Target, a KstR2 C-terminal domain-containing protein (HTH-type transcriptional repressor) from Thermobifida: MPDRIGDNVEEHLHEVAVDVVVRTLVEPEEVAEHDRRRYRALFHALIEHGQRTGVFASRVSGDLVADFYLGSVRSLGVWCRPEAEDAPASIGQHYARRLLEGLRADAVGAR

Starting binder, a nanobody: QVQLQESGGGLVQSGGSLRLSCAASRNIDSILVMGWYRQAPGNQRELVASIYLSGRIRYVDSVKGRFTISRDIAENTVYLQMNSLNPEDTAVYYCKGLIFEDSDFHYYWGKGTQVTVSS

Predicted complex (target, then binder):
């Protein structure tokens, strides 16, 4: 079936993963930190849901994966100084892609 | 709990335009994805357009270039501007929202608004 709104946890995680990067790079640190705290619960829930339904691999802790990603994003806020107007979104896309590649279920080839 | 209310449907001649609105009972900047679906008689409900919390937008191919989804966060409303309408666009249009609440995900549907395009 084609992807539908609300039926694709991978797409939802991708969008949230991009958004948290963009907010970290463009908002004042106080606002960005608040956003990252709010997004932490969302990340845990999305990853856990994908693991329960078999969309994401279950061999690693979803809590650990979420916290690793958000820690990497916080680090961006400390050192990254994007120059182009579209750079925050581009960086977010790159980060989100790596997250999802790491979470892909190995169901077709799994033993 | 979230209530979504569509409006703006009606009868329009081919080539015409309509603007649908979906008012939400809570702040839409807390809604992960909002979107428009449509269902013509005898067909399954299909996605038309969606807008994510990030602002990213998706359209089904049959409406690209003709329909525009947008939002007004201050008014808690999502819009669908429908231009160059043709009879194949005739359907009931539904607003749908995805919300994260109580450590889980909830989907909400509006009641629908009829769009009828005459030749």
């Amino acid at each position: 079936m084609p992807d539908r709104i609300g039926d694709n946890v991978e797409e939802h995680l991708h969008e949230v993963a991009v958004d948290v990067v963009v907010r970290t790079l463009v908002e004042p640190e106080e606002v960005a930190e608040h956003d990252r705290r709010r997004y932490r619960a969302l990340f845990h829930a999305l990853i856990e849901h994908g693991q329960r339904t078999g969309v994401f691999a279950s061999r690693v802790s979803g809590d650990l994966v979420a916290d690793f990603y958000l820690g990497s994003v916080r680090s961006l806020g400390v050192w990254c100084r994007p120059e182009a107007e579209d750079a925050p979104a581009s960086i977010g896309q790159h980060y989100a892609r790596r997250l999802l590649e790491g979470l892909r279920a190995d169901a077709v080839g799994a033993r | 709990q979230v209530q979504l209310q569509e409006s703006g449907g009606g009868l329009v001649q081919s080539g015409g335009s309509l603007r649908l609105s979906c008012a939400a009972s809570r702040n839409i900047d807390s809604i992960l994805v909002m979107g428009w679906y449509r269902q013509a008689p005898g067909n399954q409900r299909e996605l038309v357009a969606s807008i994510y919390l990030s602002g990213r937008i998706r359209y089904v191919d049959s409406v690209k270039g003709r329909f525009t989804i947008s939002r007004d966060i201050a008014e808690n409303t999502v819009y669908l501007q429908m231009n160059s309408l043709n009879p194949e666009d005739t359907a009931v249009y539904y607003c749908k929202g995805l919300i994260f609440e109580d450590s889980d995900f909830h989907y909400y549907w509006g009641k629908g608004t009829q769009v009828t395009v005459s030749s």

The site lies on the target's helices. Initially, the binder's CDR2 loop faces acidic target residues E11, E15 and D19, while CDR3 covers nonpolar target residues A41, L42, A45 and L46. Numbering is sequential along each chain, and all mutations are in the binder. Structures and outcomes alike are computed, not measured. Each design is built from and compared with the reference, the best design so far.

Q: Is G35F with R58H and F105Y expected to keep, gain or lose binding? G35 has no steady contact, R58 forms a salt bridge with target E11, and F105 rests on target L42, A45 and L46.

A: Likely to lose binding, so the start remains the reference. No reliable complex emerges. The shorter, mostly neutral histidine may forfeit the salt bridge, but any of the mutations could be responsible.

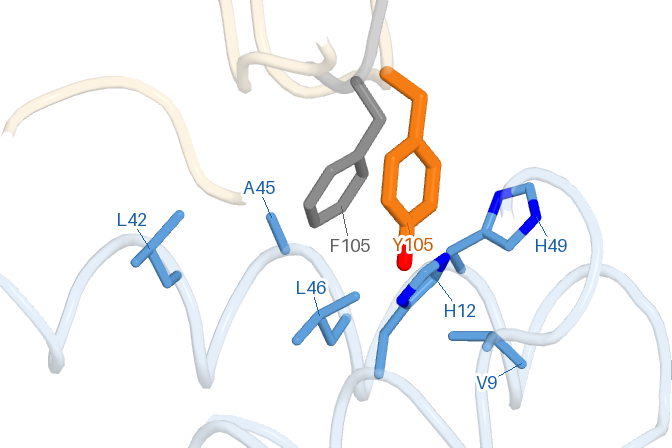
F105Y near target L42, A45 and L46, with the old side chain gray, the new one orange and target residues blue. Throughout, dashed lines are the polar contacts of just the one model drawn; only those that persist from model to model count as bonds in the text.

Q: Up, down or flat: how does Y107I affect predicted binding? Y107, in CDR3, only grazes target H12.

A: Flat, and the mutation is not kept. I107 lies against target R4, apparently trading one modest contact for another.

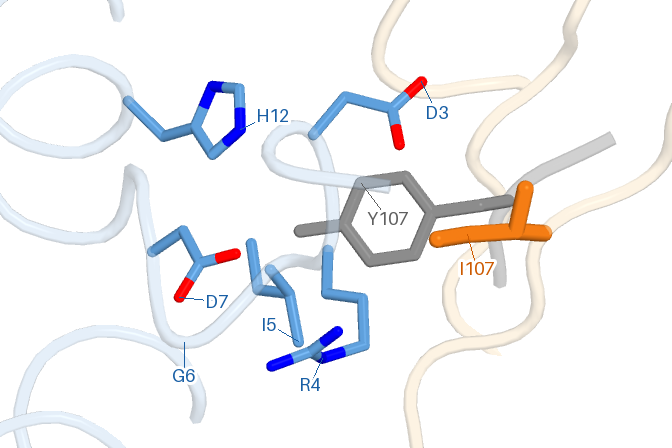
Y107I near target R4, I5 and H12.

Q: Is L53W predicted to bind more strongly or weakly than the reference? L53, in CDR2, touches target Y39.

A: More strongly, and it becomes the reference. The binder shifts, and W53 meets target D19 and L42. Its broad ring may offer useful nonpolar surface between the acidic and hydrophobic patches.

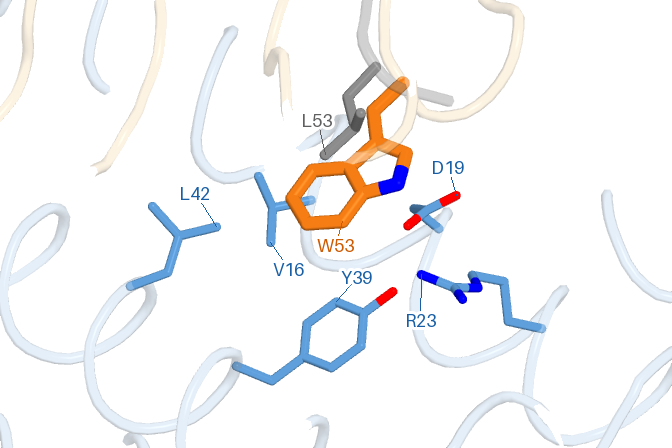
L53W near target D19, Y39 and L42.

Q: Does S30R with F105N and Y107L improve predicted binding? S30, in CDR1, brushes target R38. F105 now contacts target I5, L42, A45, L46 and H49, and Y107 meets target D3 and R4.

A: No, a large regression, and none is kept. The binder has no dependable placement. Small, polar asparagine probably covers the hydrophobic patch poorly, though its effect is not isolated.

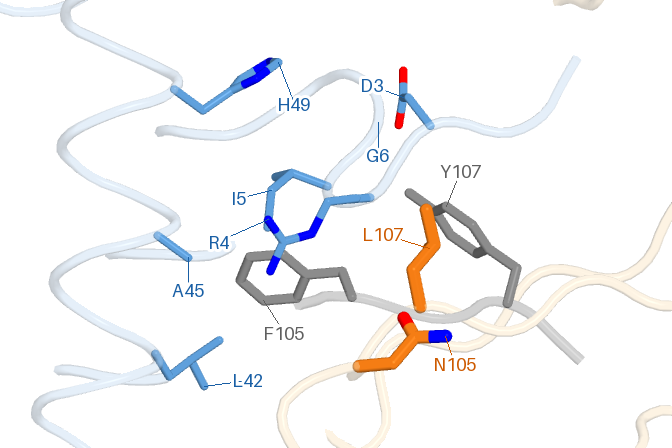
F105N and Y107L near target R4, I5, L42 and A45.

Q: Should we expect Y52F to keep, gain or lose binding? Y52, in CDR2, lies against target E11, H12 and E15 and hydrogen-bonds to that histidine.

A: Likely to lose a great deal, so the reference stands. The modelled complex becomes uncertain. Phenylalanine lacks only the hydroxyl, suggesting that the hydrogen bond matters in this pose and with these neighbours.

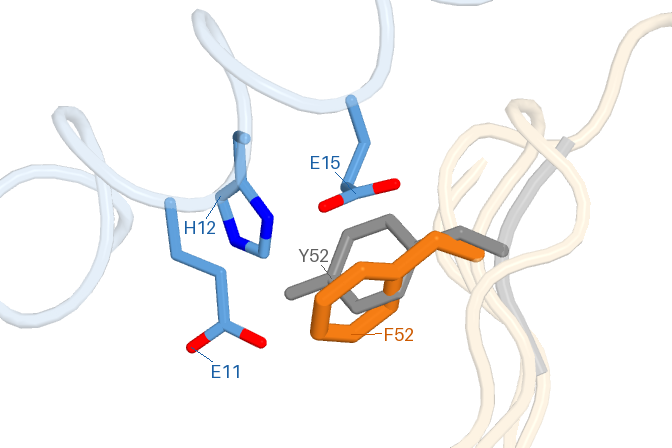
Y52F laid onto the earlier design's pose, beside target E11, H12 and E15.

Q: Does predicted binding go up, down or stay flat with L32N, S54G and F105T? L32, in CDR1, touches target H12, S54 in CDR2 hydrogen-bonds to target E15, and F105 covers the hydrophobic patch.

A: Far down, and all are discarded. No clear binding arrangement appears. Losing nonpolar surface and a bonding hydroxyl together plausibly undermines both parts of the interface.

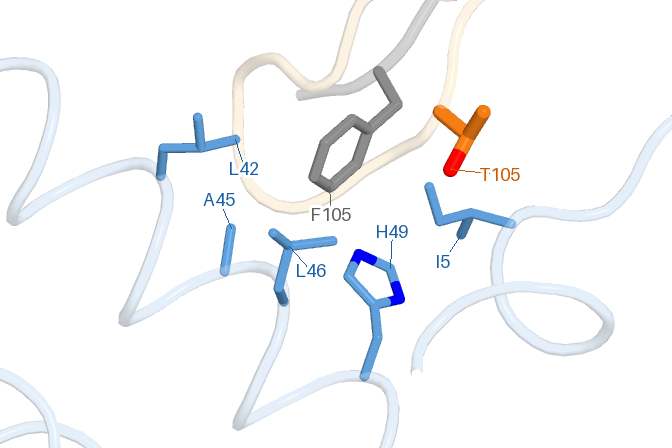
F105T laid onto the earlier design's pose, beside target I5, L42, A45 and L46.

Q: Is the design with V33P, R58G and F105L modelled as a stronger or weaker binder? V33, in CDR1, hardly reaches target H12, R58 pairs with target E11, and F105 sits on the hydrophobic patch.

A: Much weaker in the prediction, leaving the reference unchanged. Its contacts cannot be assigned reliably. Proline may distort the loop, glycine cannot form the salt bridge, and leucine offers less surface than phenylalanine. Each could contribute.

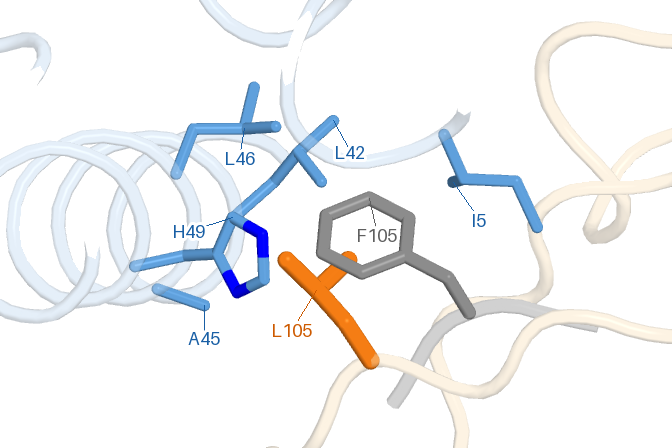
F105L near target I5, L42, A45 and L46.

Q: Does V33H represent a predicted improvement in binding? The valine makes only glancing contact with target H12.

A: No, a regression, so valine stays. No trustworthy pose results. The larger, more polar histidine may fit poorly among its present neighbours, but the contacts do not settle this.

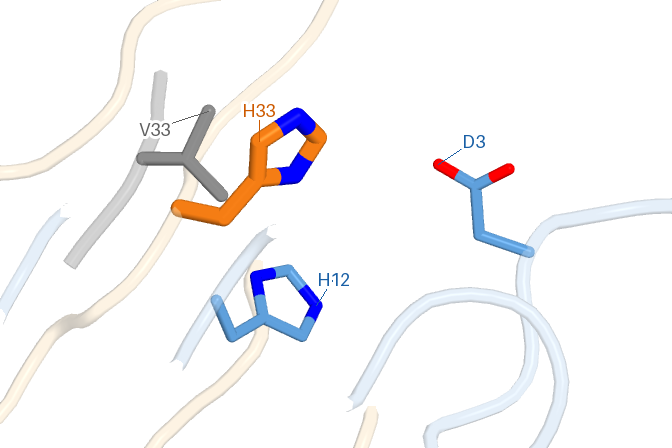
V33H near target D3 and H12.

Q: Is S30D expected to keep, gain or lose binding? S30 sits just within reach of target R38.

A: Likely to keep it, and the reference stands. D30 forms a salt bridge with target R38, while binder W53 leaves target D19 for that same arginine. A peripheral charge pair may scarcely repay the cost of shedding water.

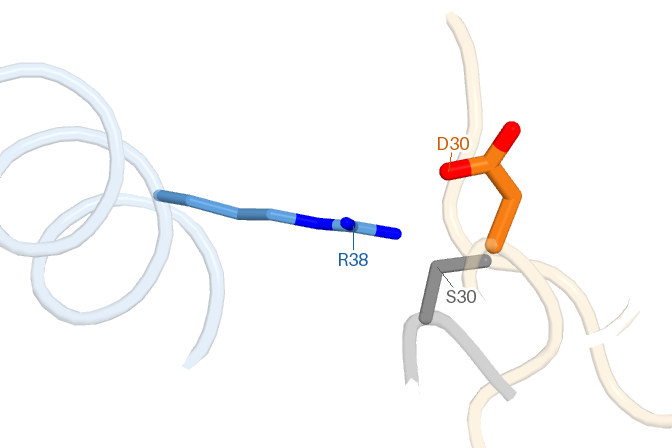
S30D beside target R38.

Q: Up, down or flat: what does D29S do to computed binding? D29, in CDR1, has no lasting contact with the target.

A: Up, and D29S joins L53W in the reference. S29 makes no steady contact either, and binder W53 loses its contact with target D19. The contacts do not explain the gain.

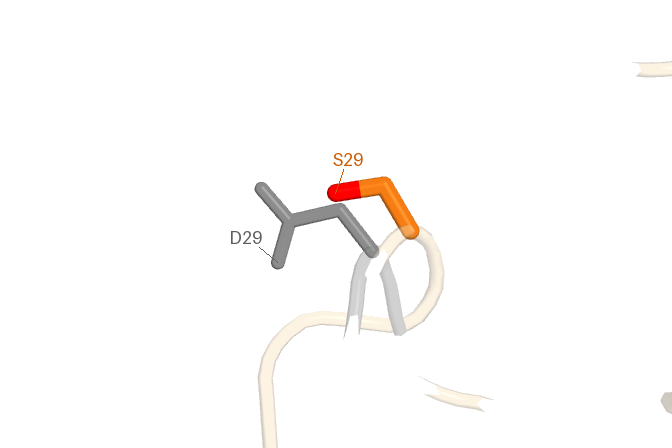
D29S, with the old binder laid onto the new pose and no target residue close enough to draw.

Q: Do V33H, Y52F and W53I together make a stronger or weaker predicted binder? V33 grazes target H12, while Y52 hydrogen-bonds to it and lies along target E11, H12 and E15. W53 touches target Y39 and L42, hydrogen-bonding to the tyrosine.

A: Stronger, and all three enter the reference. The binder repositions: H33 presses against target H12, F52 retains the ring contacts, and I53 meets target V16, D19 and Y39. Binder S54 leaves target D19 and hydrogen-bonds to target E15.

V33H and Y52F each fare badly alone, so their effects depend on context. Perhaps the smaller isoleucine permits a pose in which histidine's packing compensates for the missing hydroxyl, but no single mutation can take the credit.

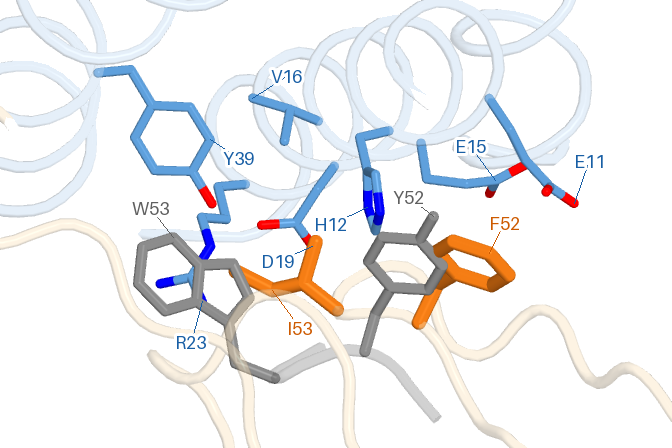
Y52F and W53I near target E11, H12, E15, V16, D19 and Y39.

Q: Is I99T expected to improve binding? I99, in CDR3, makes no consistent target contact.

A: Yes, an improvement, and it is carried forward. T99 also lacks a steady contact, and neighbouring binder L98 loses touch with target H12. An indirect effect on loop shape is possible, but the contacts give no explanation.

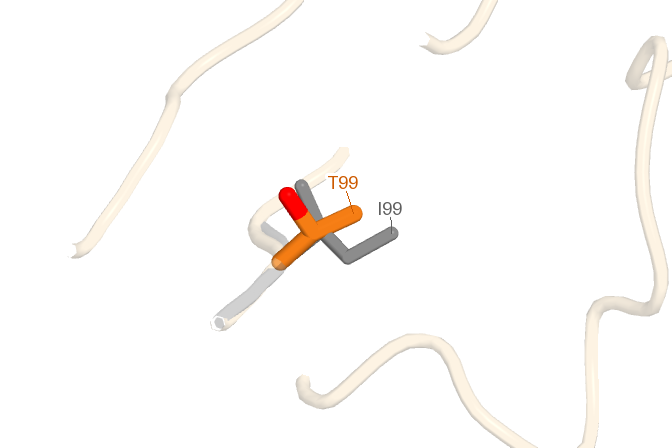
I99T, with no target residue close enough to draw.

Q: Is I53N with R58K and Y107E likely to keep, gain or lose binding? I53 rests on target V16 and D19, and R58 pairs with target E11. Y107 lies against target R4 and hydrogen-bonds to the backbone of target I5.

A: Likely to lose heavily, so none is adopted. No convincing complex forms. Asparagine may suit the target's valine poorly, and lysine keeps arginine's charge without its bonding geometry, but neither effect can be separated from Y107E.

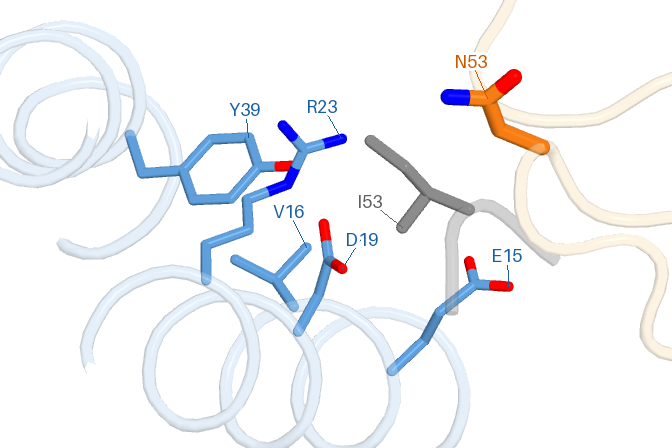
I53N near target V16, D19 and Y39.

Q: Does I53R send predicted binding up, down or leave it flat? The isoleucine nestles against target V16 and D19.

A: Sharply down, so isoleucine stays. The binder's position becomes uncertain. Although arginine could in principle pair with target D19, this spot seems to need nonpolar packing, and nearby target R23 may repel it.

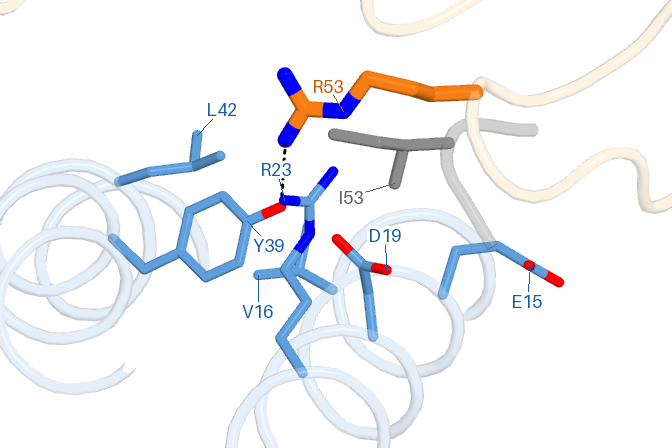
I53R near target V16, D19 and R23.

Q: Is Y107N predicted to be a stronger or weaker binder than the reference? Y107 engages target R4 and the backbone of target I5.

A: Neither, about on par, and it is not kept. N107 hydrogen-bonds to the backbone of target D3 instead. This edge of the interface appears to accept several kinds of contact.

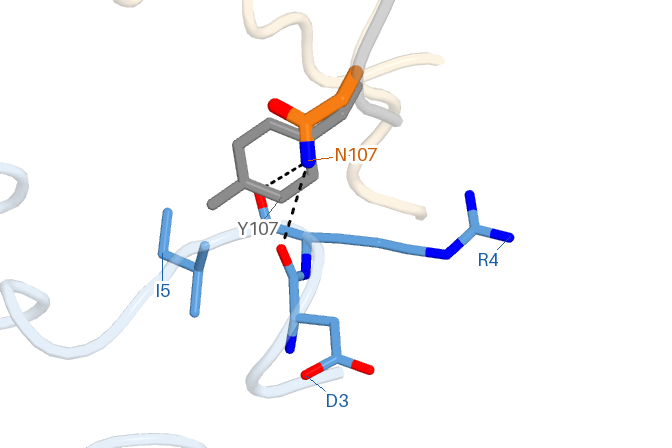
Y107N near target D3, R4 and I5.

Q: Does S30E with H33A and I57T improve modelled binding? S30 skims target R38, H33 leans on target H12, and I57, in CDR2, has no steady contact.

A: No, a regression, and the reference holds. E30 still only skims target R38, A33 scarcely reaches target I5 and H12, and T57 makes no steady contact. The pose shifts, bringing binder L32 onto target H12 and binder Y37 onto target I5, with a hydrogen bond to its backbone. Meanwhile, binder S29 loses a backbone hydrogen bond to target R23, I53 leaves target D19, and F100 leaves target A41. Removing the histidine ring may prompt this rearrangement, though that mutation is not tested alone.

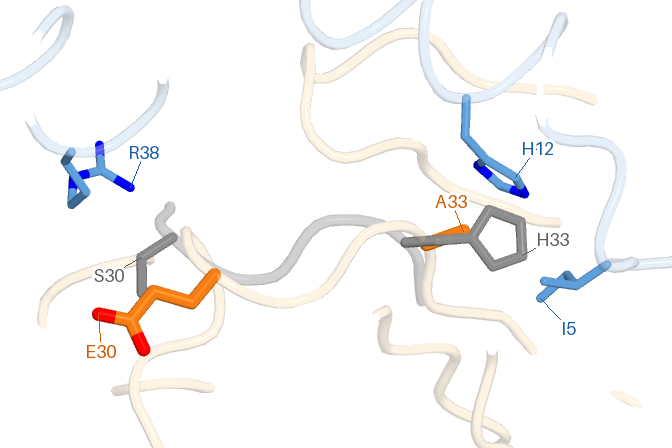
H33A and S30E near target I5, H12 and R38.

The best design overall carries D29S, V33H, Y52F, L53I and I99T relative to the start. It is predicted to bind far better than the starting nanobody, with a confidently modelled interface.

Its sequence: QVQLQESGGGLVQSGGSLRLSCAASRNISSILHMGWYRQAPGNQRELVASIFISGRIRYVDSVKGRFTISRDIAENTVYLQMNSLNPEDTAVYYCKGLTFEDSDFHYYWGKGTQVTVSS

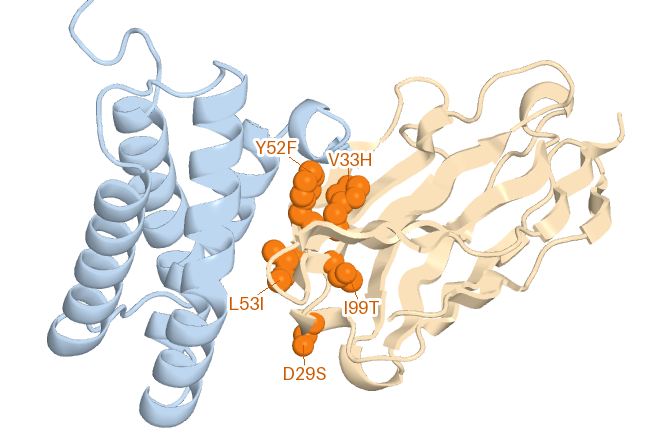
The whole final complex, with the target pale blue, the binder pale orange and side chains that differ from the start as orange spheres.

On the target's hydrophobic patch, the predictions favor large nonpolar side chains: binder F100 against target A41, L42 and A45, and F105 against target I5, L42, A45 and L46, supported by binder L32 and L98. On the acidic patch, they favor positive charges and hydrogen-bond donors: binder R58 for target E11, and R56 and S54 for target E15. Every design replacing binder F105 or R58 fares worse, although each also carries other mutations.

Between the patches, the predictions favor a hydrophobic residue at binder position 53 and argue against arginine there. Binder H33, F52 and I53 are best treated as a set around target H12, E15 and V16, since H33 or F52 introduced alone is unfavorable. Binder S29 and T99 help for unclear reasons, while positions 30 and 107 tolerate some variation, and new polar contacts there bring no predicted gain.